A phenylalanine lies exposed on a strand of subtilase cytotoxin subunit B from Salmonella, with tyrosines beside it and polar loops nearby. This protein is our target, and the binder is a 72-residue minibinder. Nobody has measured binding here; both the structures and the outcomes are computed predictions.

Target sequence: MKKITSVCALLSLISSFNASAEWTGDYENISYFSHEVISEFHVGQIDGGAYFCIKAVKADGSSSTPLIACSVSNKSVWAPSFKVLLEQARYFYVTEQSVRIYYDHNVWTNQPFVNTFSTNALVGLSSCSSAATDCFGPGKPKSESKRDVEQ

Starting binder sequence: SEELYKELEKMTYSELYDWFLEAYIEKMEENGDPPDPDDDDAESYYYVKVENFMRQFDTDEEVVEGIVEFLQ

Predicted starting complex, target first:
């Protein structure tokens, strides 16, 4: 009989699946930096699949540790967005415009890749209008004090 | 310190990251200069700091030694 085998396999699948966020706007698991400029861009291959990495810094030139994030075409739950992210990241790299960069931390584990680049998976990009203080896209809830009840 | 080292050396790099992140946040909130909680980037500040700390080392053993020393 295979009853015991089926139960064990099911539990393994459930455990593996529960570890990942699947939406860029899941603010409890996905983080972002706003008003960044993509300053560096690298494309390569790892384990037979293409990848790219960006490095970004604050658009206003304020001192900060750069964000590094990578998209890998054949790894993680984020793999399906690789081509779209590559196209959009390249565009924002060329235009040097202010953007919001969404990332999922602690995704990459391979060495020396992590020490060369980052654990961060690039999972989204939004433009930031020069006239707007907020970037377009999903974000964390602000401290309340919304004026909805002023009526 | 030796007790902490023995606990941490059993962890994978990813487990060390999550463990150290929690300890780093606690240290910054008690004795450091934490980011403004109303800043949209506040949470990302911690992730980037922890990652840059860990990636300065070549081996997991060196990472563990660095973490133990940092928390003393």
């Amino acid at each position: 009989m295979k009853k015991i085998t089926s139960v064990c396999a099911l539990l393994s699948l459930i455990s593996s699946f529960n570890a990942s966020a699947e939406w860029t706007g899941d603010y409890e698991n996905i983080s972002y930096f706003s008003h960044e400029v993509i300053s560096e861009f690298h494309v390569g291959q790892i384990d037979g699949g293409a990848y790219f990495c960006i490095k970004a810094v604050k658009a206003d030139g304020s001192s900060s540790t750069p964000l590094i994030a990578c998209s890998v075409s054949n790894k993680s739950v984020w793999a399906p967005s690789f081509k779209v992210l590559l196209e959009q990241a390249r565009y924002f790299y060329v235009t040097e415009q202010s953007v919001r960069i969404y990332y999922d931390h602690n995704v990459w584990t391979n060495q020396p890749f992590v020490n060369t680049f980052s654990t961060n998976a690039l999972v989204g990009l939004s433009s930031c209008s020069s006239a707007a203080t907020d970037c377009f896209g999903p974000g964390k809830p602000k401290s309340e004090s919304k004026r909805d009840v002023e009526q | 310190s030796e007790e902490l080292y023995k606990e941490l050396e059993k962890m994978t790099y990813s487990e060390l990251y999550d463990w150290f992140l929690e300890a780093y946040i606690e240290k910054m909130e008690e004795n450091g200069d934490p980011p403004d909680p109303d800043d949209d980037d506040a949470e990302s500040y911690y992730y980037v700091k922890v990652e840059n700390f860990m990636r300065q080392f070549d081996t997991d053993e060196e990472v563990v030694e660095g973490i133990v020393e940092f928390l003393q």

That phenylalanine is the target's Phe33, and the binder's third helix runs across it, touching it with Asp41, Ser44 and Val48. Further along, the binder's Glu51 and Arg55 hydrogen bond to the target's stretch from Asn115 to Thr119, while the second helix rests against the target's His105, Asn106 and Val114. All mutations are in the binder, and each mutant is built on and compared with the current lead, initially the starting design.

For the serine 44 to glycine mutant, we'd expect binding to be far weaker than the starting design's. Ser44 sits against the target's Phe33 and Tyr103, hydrogen bonding to Tyr103 and the backbone of Tyr32. Glycine gives up the hydroxyl and tends to loosen a helix, which may be why no reliable complex emerges.

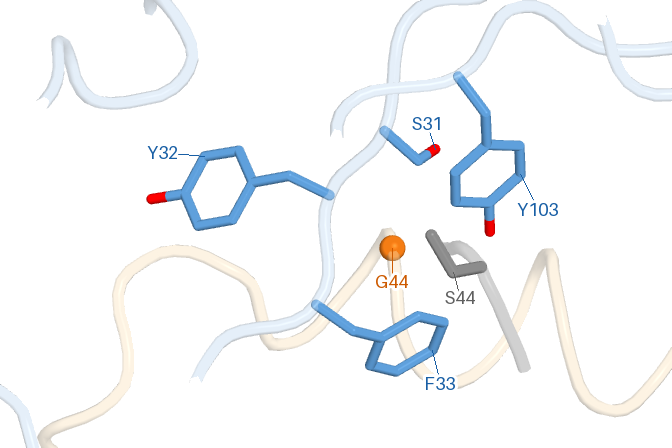
Serine 44 to glycine, with the old side chain in gray, the new residue in orange and the target's Ser31, Tyr32, Phe33 and Tyr103 in blue. The close-ups each come from a single predicted structure, whose polar contacts are dashed; a bond that most other predictions lack is treated as absent in the text.

The mutant pairing valine 48 to asparagine with glutamate 51 to aspartate is predicted to bind more strongly, and it becomes the current lead. Asn48 keeps valine's contact with the target's Phe33, adds Leu67 and hydrogen bonds to the backbone of Thr65. The shorter Asp51 loses a hydrogen bond to the target's Ser118 but keeps those to Thr119. An amide plausibly suits this border between nonpolar side chains and exposed backbone, though neither mutation can take the credit alone.

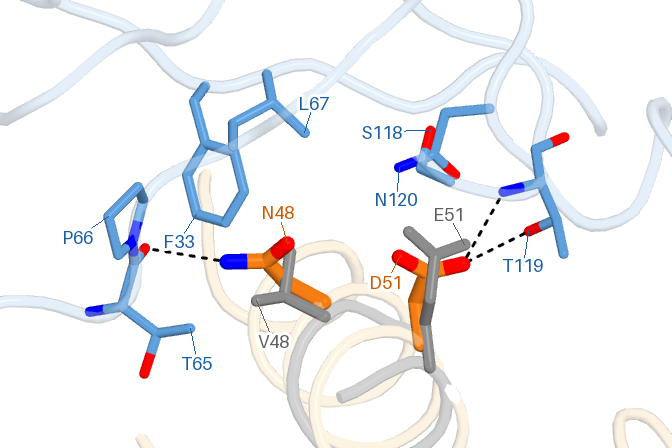
Valine 48 to asparagine and glutamate 51 to aspartate, with the target's Phe33, Thr65, Leu67, Ser118 and Thr119.

In this binder, aspartate 18 to phenylalanine reduces predicted binding. The ring lies against the target's His105 and Asn106 but cannot replace aspartate's hydrogen bond to Asn106. The binder's Ser14 also loses its backbone bond to that asparagine, and its Tyr17 comes off the target's His105, suggesting that the added bulk disturbs a polar patch.

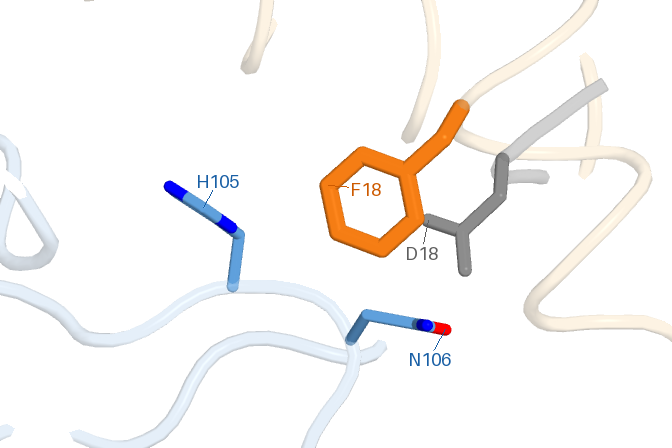
Aspartate 18 to phenylalanine beside the target's His105 and Asn106.

In the predictions, tyrosine 47 to leucine with aspartate 51 to threonine appears to compromise binding severely. In the current lead, Tyr47 spans the target's Ser31, Tyr103 and His105, and Asp51 bonds to both backbone and side chain of the target's Thr119. The mutant has no dependable placement, and losing either the broad ring or the carboxylate could be responsible.

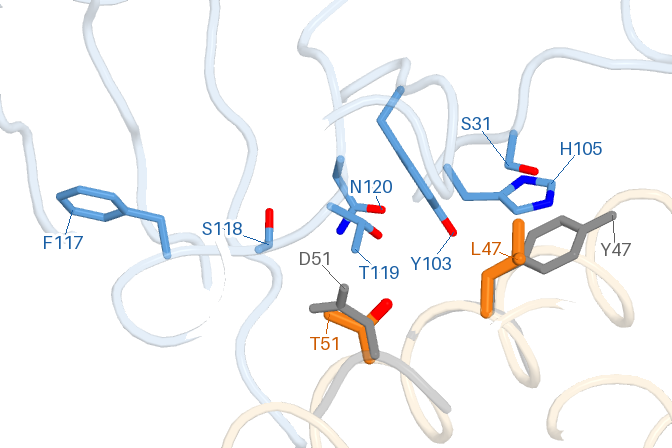
Tyrosine 47 to leucine and aspartate 51 to threonine, overlaid on the earlier pose near the target's Tyr103, His105 and Thr119.

Together, tyrosine 13 to asparagine, aspartate 18 to tryptophan and glutamate 43 to tyrosine make the modelled binding far worse. They remove a ring that covers the target's Val114 and Thr119, a hydrogen bond partner for its Asn106 and a salt bridge to its Lys140. With no credible complex to inspect, we can't apportion the damage.

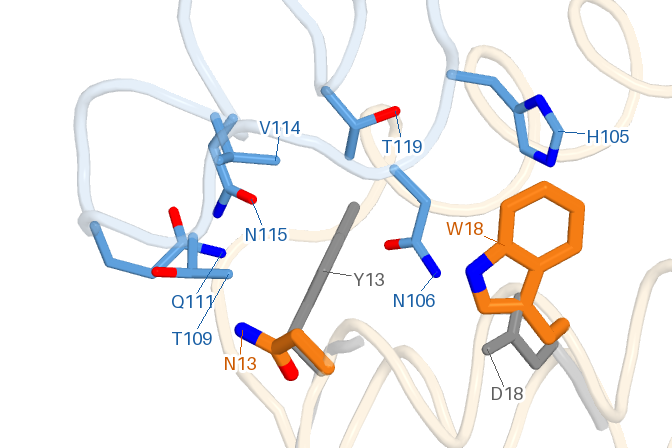
Tyrosine 13 to asparagine and aspartate 18 to tryptophan, overlaid on the earlier pose near the target's Asn106, Val114 and Thr119.

With tyrosine 17 to histidine, serine 44 to alanine and asparagine 48 to alanine, we'd expect much weaker binding than the current lead's. The alanines strip the hydrogen bonding side chains from two positions over the target's Phe33, while histidine offers a smaller ring to its His105 and Asn106. Those losses may add up, as the binder finds no convincing position.

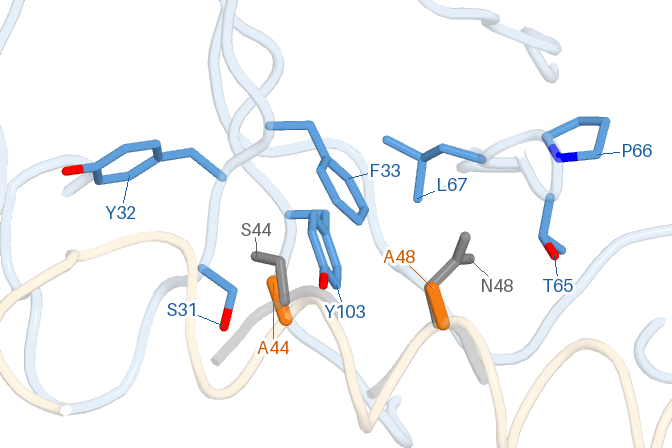
Serine 44 to alanine and asparagine 48 to alanine, overlaid on the earlier pose near the target's Phe33, Thr65 and Tyr103.

The asparagine 48 to glutamate mutant is expected to bind more weakly than the current lead. Glutamate still touches the target's Phe33 and Leu67, but trades the bond to Thr65's backbone for bonds to Tyr103 and Asn120. New hydrogen bonds need not be a net gain: a carboxylate cannot donate as an amide does, and tucking a charge beside nonpolar residues is probably costly.

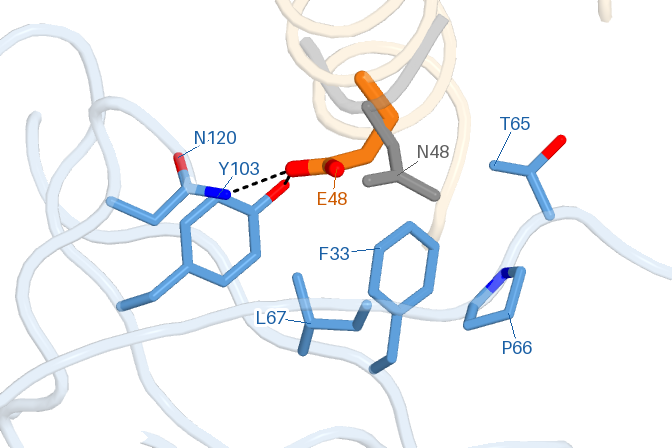
Asparagine 48 to glutamate among the target's Phe33, Thr65, Leu67, Tyr103 and Asn120.

Combining aspartate 41 to isoleucine with tyrosine 45 to arginine sharply reduces predicted binding, leaving no trustworthy pose. Isoleucine can make neither Asp41's salt bridge to the target's Lys58 nor its hydrogen bond to the backbone of Ser34. The binder's Tyr45 only grazes the target's Phe33, so position 41 is the likelier culprit, though the added positive charge could contribute.

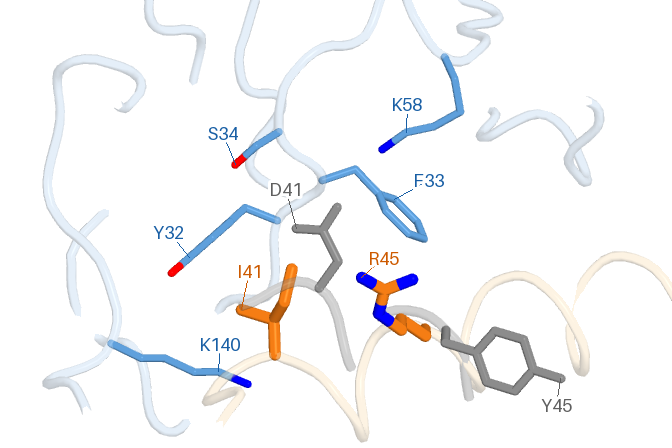
Aspartate 41 to isoleucine and tyrosine 45 to arginine, overlaid on the earlier pose near the target's Phe33, Ser34 and Lys58.

As computed, the combination of aspartate 41 to glutamate, glutamate 43 to aspartate and tyrosine 47 to phenylalanine appears to compromise binding badly. The acids keep their charge but change their reach toward the target's Lys58 and Lys140, and the ring against its Tyr103 and His105 loses only a hydroxyl. The old contacts don't explain why such conservative changes leave no reliable complex.

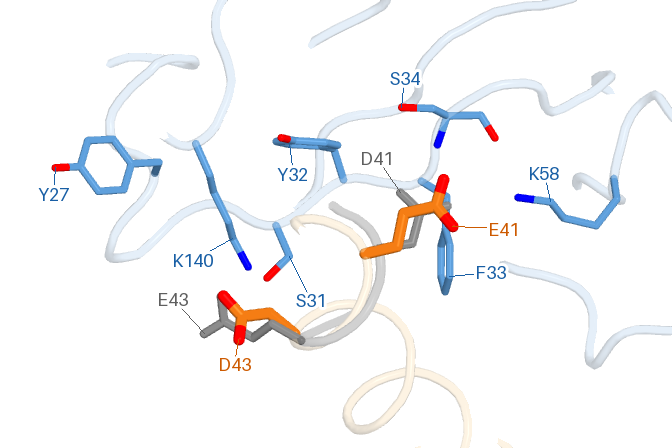
Aspartate 41 to glutamate and glutamate 43 to aspartate, overlaid on the earlier pose near the target's Ser34, Lys58 and Lys140.

Tyrosine 17 to isoleucine plus asparagine 48 to glutamate makes predicted binding far worse, with no settled placement. Glutamate at 48 is already unfavorable alone, but less drastically. The extra damage therefore seems to come from putting a branched aliphatic side chain where Tyr17's ring meets the target's His105 and Asn106.

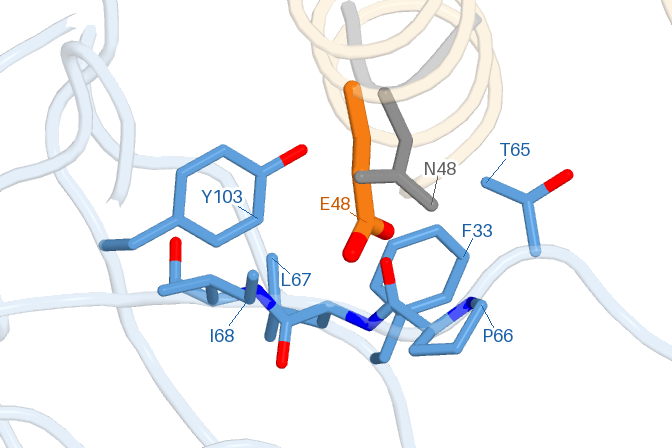
Asparagine 48 to glutamate, overlaid on the earlier pose near the target's Phe33, Thr65, Leu67 and Tyr103.

For the mutant carrying tyrosine 17 to leucine, aspartate 41 to threonine and aspartate 51 to glutamate, we'd expect far weaker binding. It cannot be placed with confidence. Glutamate at 51 is tolerated in the starting design, so suspicion falls more on losing the ring against the target's His105 or the charge that pairs with its Lys58.

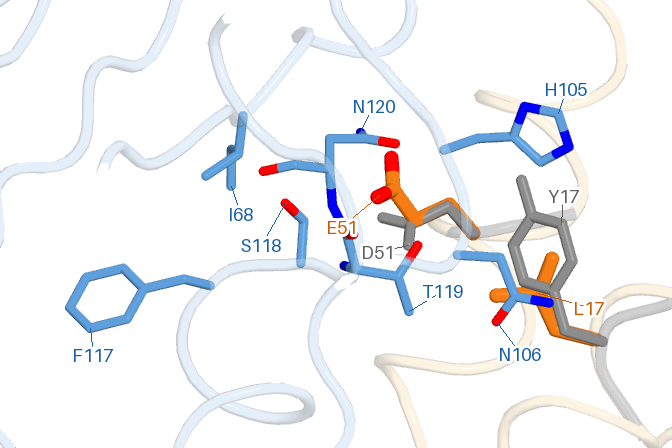
Aspartate 51 to glutamate and tyrosine 17 to leucine, overlaid on the earlier pose near the target's His105, Asn106, Ser118 and Thr119.

Aspartate 41 to glutamate on its own is predicted to give much stronger binding, and this mutant becomes the current lead. Glu41 retains the contacts with the target's Lys58, Phe33 and Ser34 backbone, and now also reaches Tyr32 and the hydroxyl of Ser34. The extra methylene seems to improve the fit without sacrificing the salt bridge. The earlier triple mutant containing it probably suffers from the changes at 43 or 47, or from the combination.

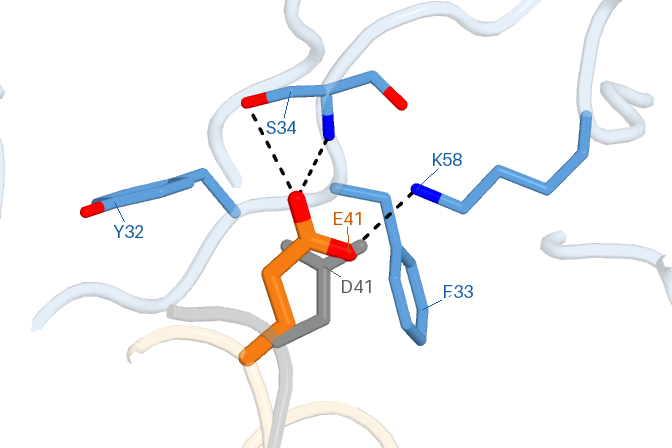
Aspartate 41 to glutamate with the target's Tyr32, Phe33, Ser34 and Lys58.

In this binder, arginine 55 to threonine leaves predicted binding about the same and is not kept. Arginine hydrogen bonds to the backbone of the target's Phe117, whereas threonine nestles against Val114 and Ser118 and bonds through its own backbone to Asn115. Meanwhile the binder's Tyr13 shifts from the target's Val114 to Thr109, and Asn48 leaves the target's Leu67, so gains and losses may cancel.

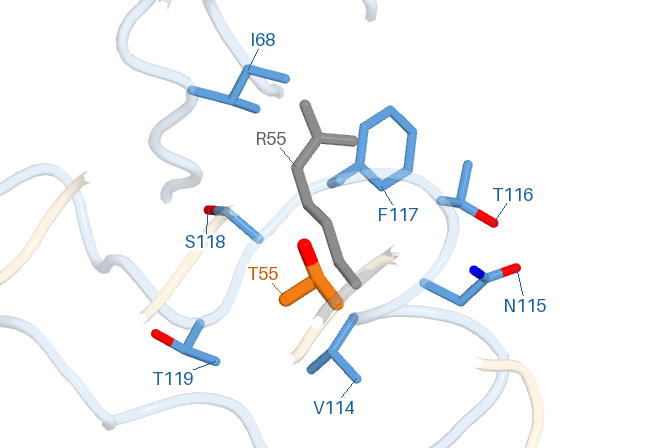
Arginine 55 to threonine beside the target's Val114, Asn115, Phe117 and Ser118.

By prediction, tyrosine 17 to phenylalanine with phenylalanine 57 to isoleucine appears to weaken binding greatly, and no dependable complex forms. Tyr17 touches the target's His105, Asn106 and Thr119 in the current lead, while Phe57 bonds to the target's Asn115 through its backbone. Both mutations could in principle preserve these contacts, so the loss is unexplained.

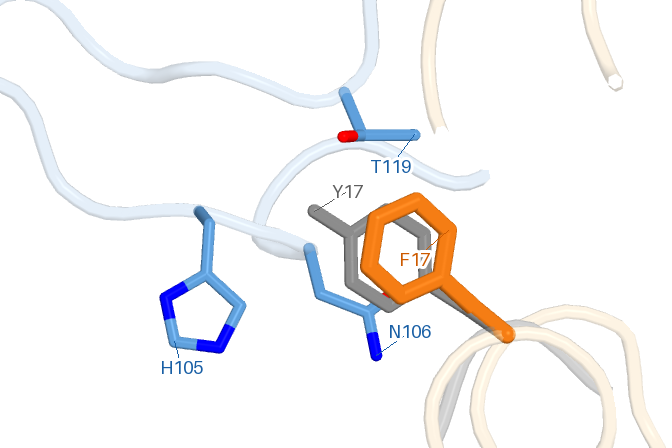
Tyrosine 17 to phenylalanine, overlaid on the earlier pose near the target's His105, Asn106 and Thr119.

Serine 44 to glycine, now made in the current lead, again makes the modelled binding far worse. Serine still lies against the target's Phe33 and Tyr103 and bonds to the backbone of Tyr32. The mutations gathered so far apparently cannot cover for its removal, and the pose is again uncertain.

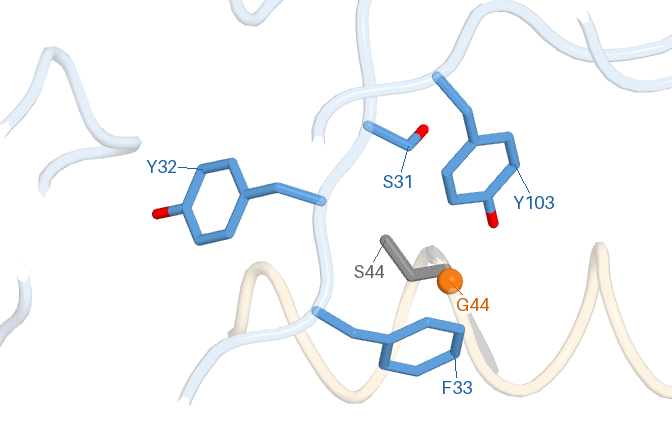
Serine 44 to glycine, overlaid on the earlier pose near the target's Tyr32, Phe33 and Tyr103.

For serine 44 to glycine together with arginine 55 to threonine and aspartate 58 to proline, we'd expect stronger binding, and all three pass into the current lead. Gly44 keeps only a backbone hydrogen bond to the target's Tyr103, Thr55 settles against the target's Val114 and Ser118, and Pro58, like the aspartate before it, hardly meets the target. However, the backbones of the binder's Thr55 and Gln56 now bond to the target's Asn115, and Asp60 reaches the target's Gln111.

Proline may stiffen the binder's loop in a helpful shape, but it is never tested alone. What we can say is that a harmful mutation and a neutral one behave differently in this company.

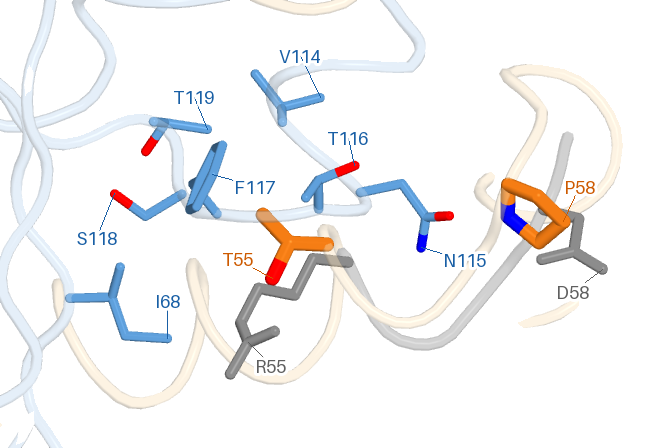
Arginine 55 to threonine and aspartate 58 to proline, with the target's Val114, Asn115, Phe117 and Ser118.

The mutant with glutamate 41 to leucine and aspartate 51 to isoleucine is expected to bind far more weakly than the current lead. It adopts a different pose, in which Leu41 has no consistent partner and Ile51 lies on the target's Pro66. The two acids probably hold the helix in register, one at the target's Ser34 and Lys58 and the other at its Thr119, through bonds that hydrocarbon side chains cannot make.

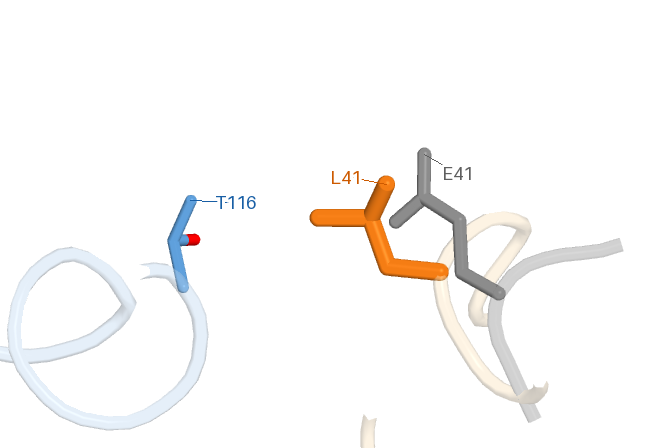
Glutamate 41 to leucine, with the old binder laid onto the new pose and the target's Thr116 drawn.

Phenylalanine 57 to tyrosine does not appreciably alter predicted binding, so phenylalanine stays. Either residue hydrogen bonds to the target's Asn115 through its backbone, and the added hydroxyl seems to find nothing to do.

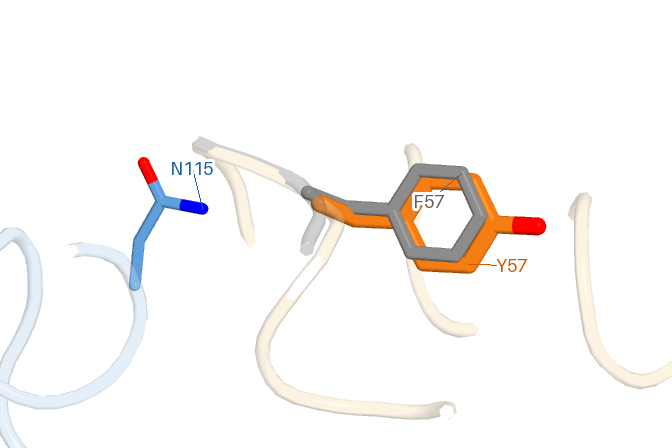
Phenylalanine 57 to tyrosine beside the target's Asn115.

In the predictions, lysine 49 to arginine appears roughly neutral and is not carried forward. Lysine hydrogen bonds to the target's Thr65, which arginine merely brushes, suggesting that this bond contributes little.

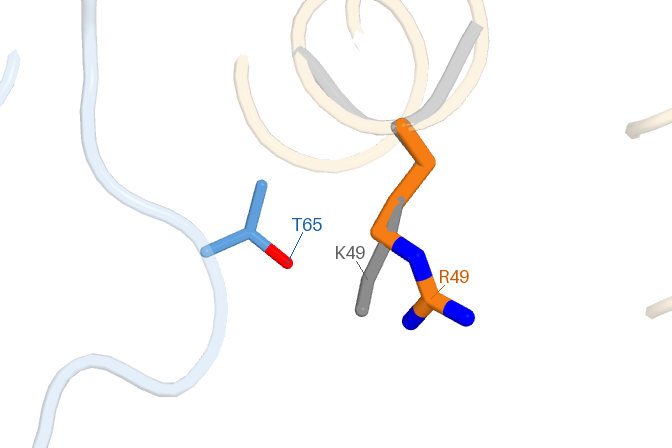
Lysine 49 to arginine beside the target's Thr65.

The best design overall carries aspartate 41 to glutamate, serine 44 to glycine, valine 48 to asparagine, glutamate 51 to aspartate, arginine 55 to threonine and aspartate 58 to proline. Its interface is modelled with confidence, and it is predicted to bind far better than the starting design.

Final binder sequence: SEELYKELEKMTYSELYDWFLEAYIEKMEENGDPPDPDDDEAEGYYYNKVDNFMTQFPTDEEVVEGIVEFLQ

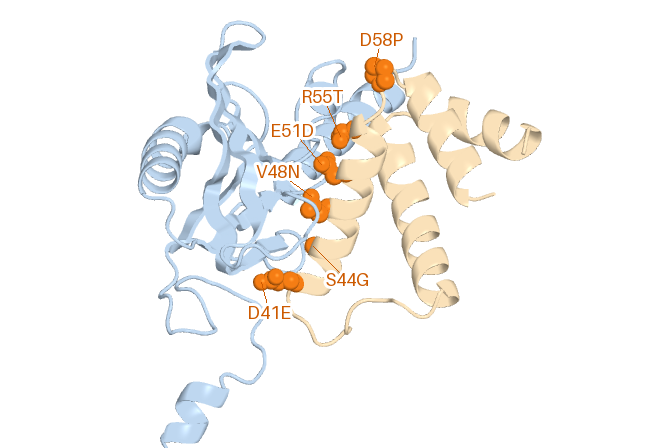
The whole final complex, with the target in pale blue, the binder in pale orange and the side chains that differ from the start as orange spheres.

What the predictions favor against this target is a helix laid across its Phe33 and secured by polar side chains of the appropriate length. The clearest preference is for glutamate at binder position 41, reaching the target's Tyr32, Ser34 and Lys58. Asparagine at 48 and aspartate at 51 are favored as a pair, bonding to the target's loops at Thr65 and Thr119. Beyond them, the binder's backbone from 55 to 57 engages the target's Asn115, with threonine at 55 and proline at 58. Glycine at 44 is favored only alongside those two; otherwise serine is the safer choice.

The predictions also favor keeping a small hydrogen bonding residue at binder position 18, facing the target's Asn106, and tyrosines at 17 and 47 against its His105, although the evidence for those rings comes from combined mutations. Conservative changes at 49 and 57 matter little. The things to avoid are nonpolar replacements for the acids at 41 and 51, a negative charge at 48 and a bulky aromatic at 18.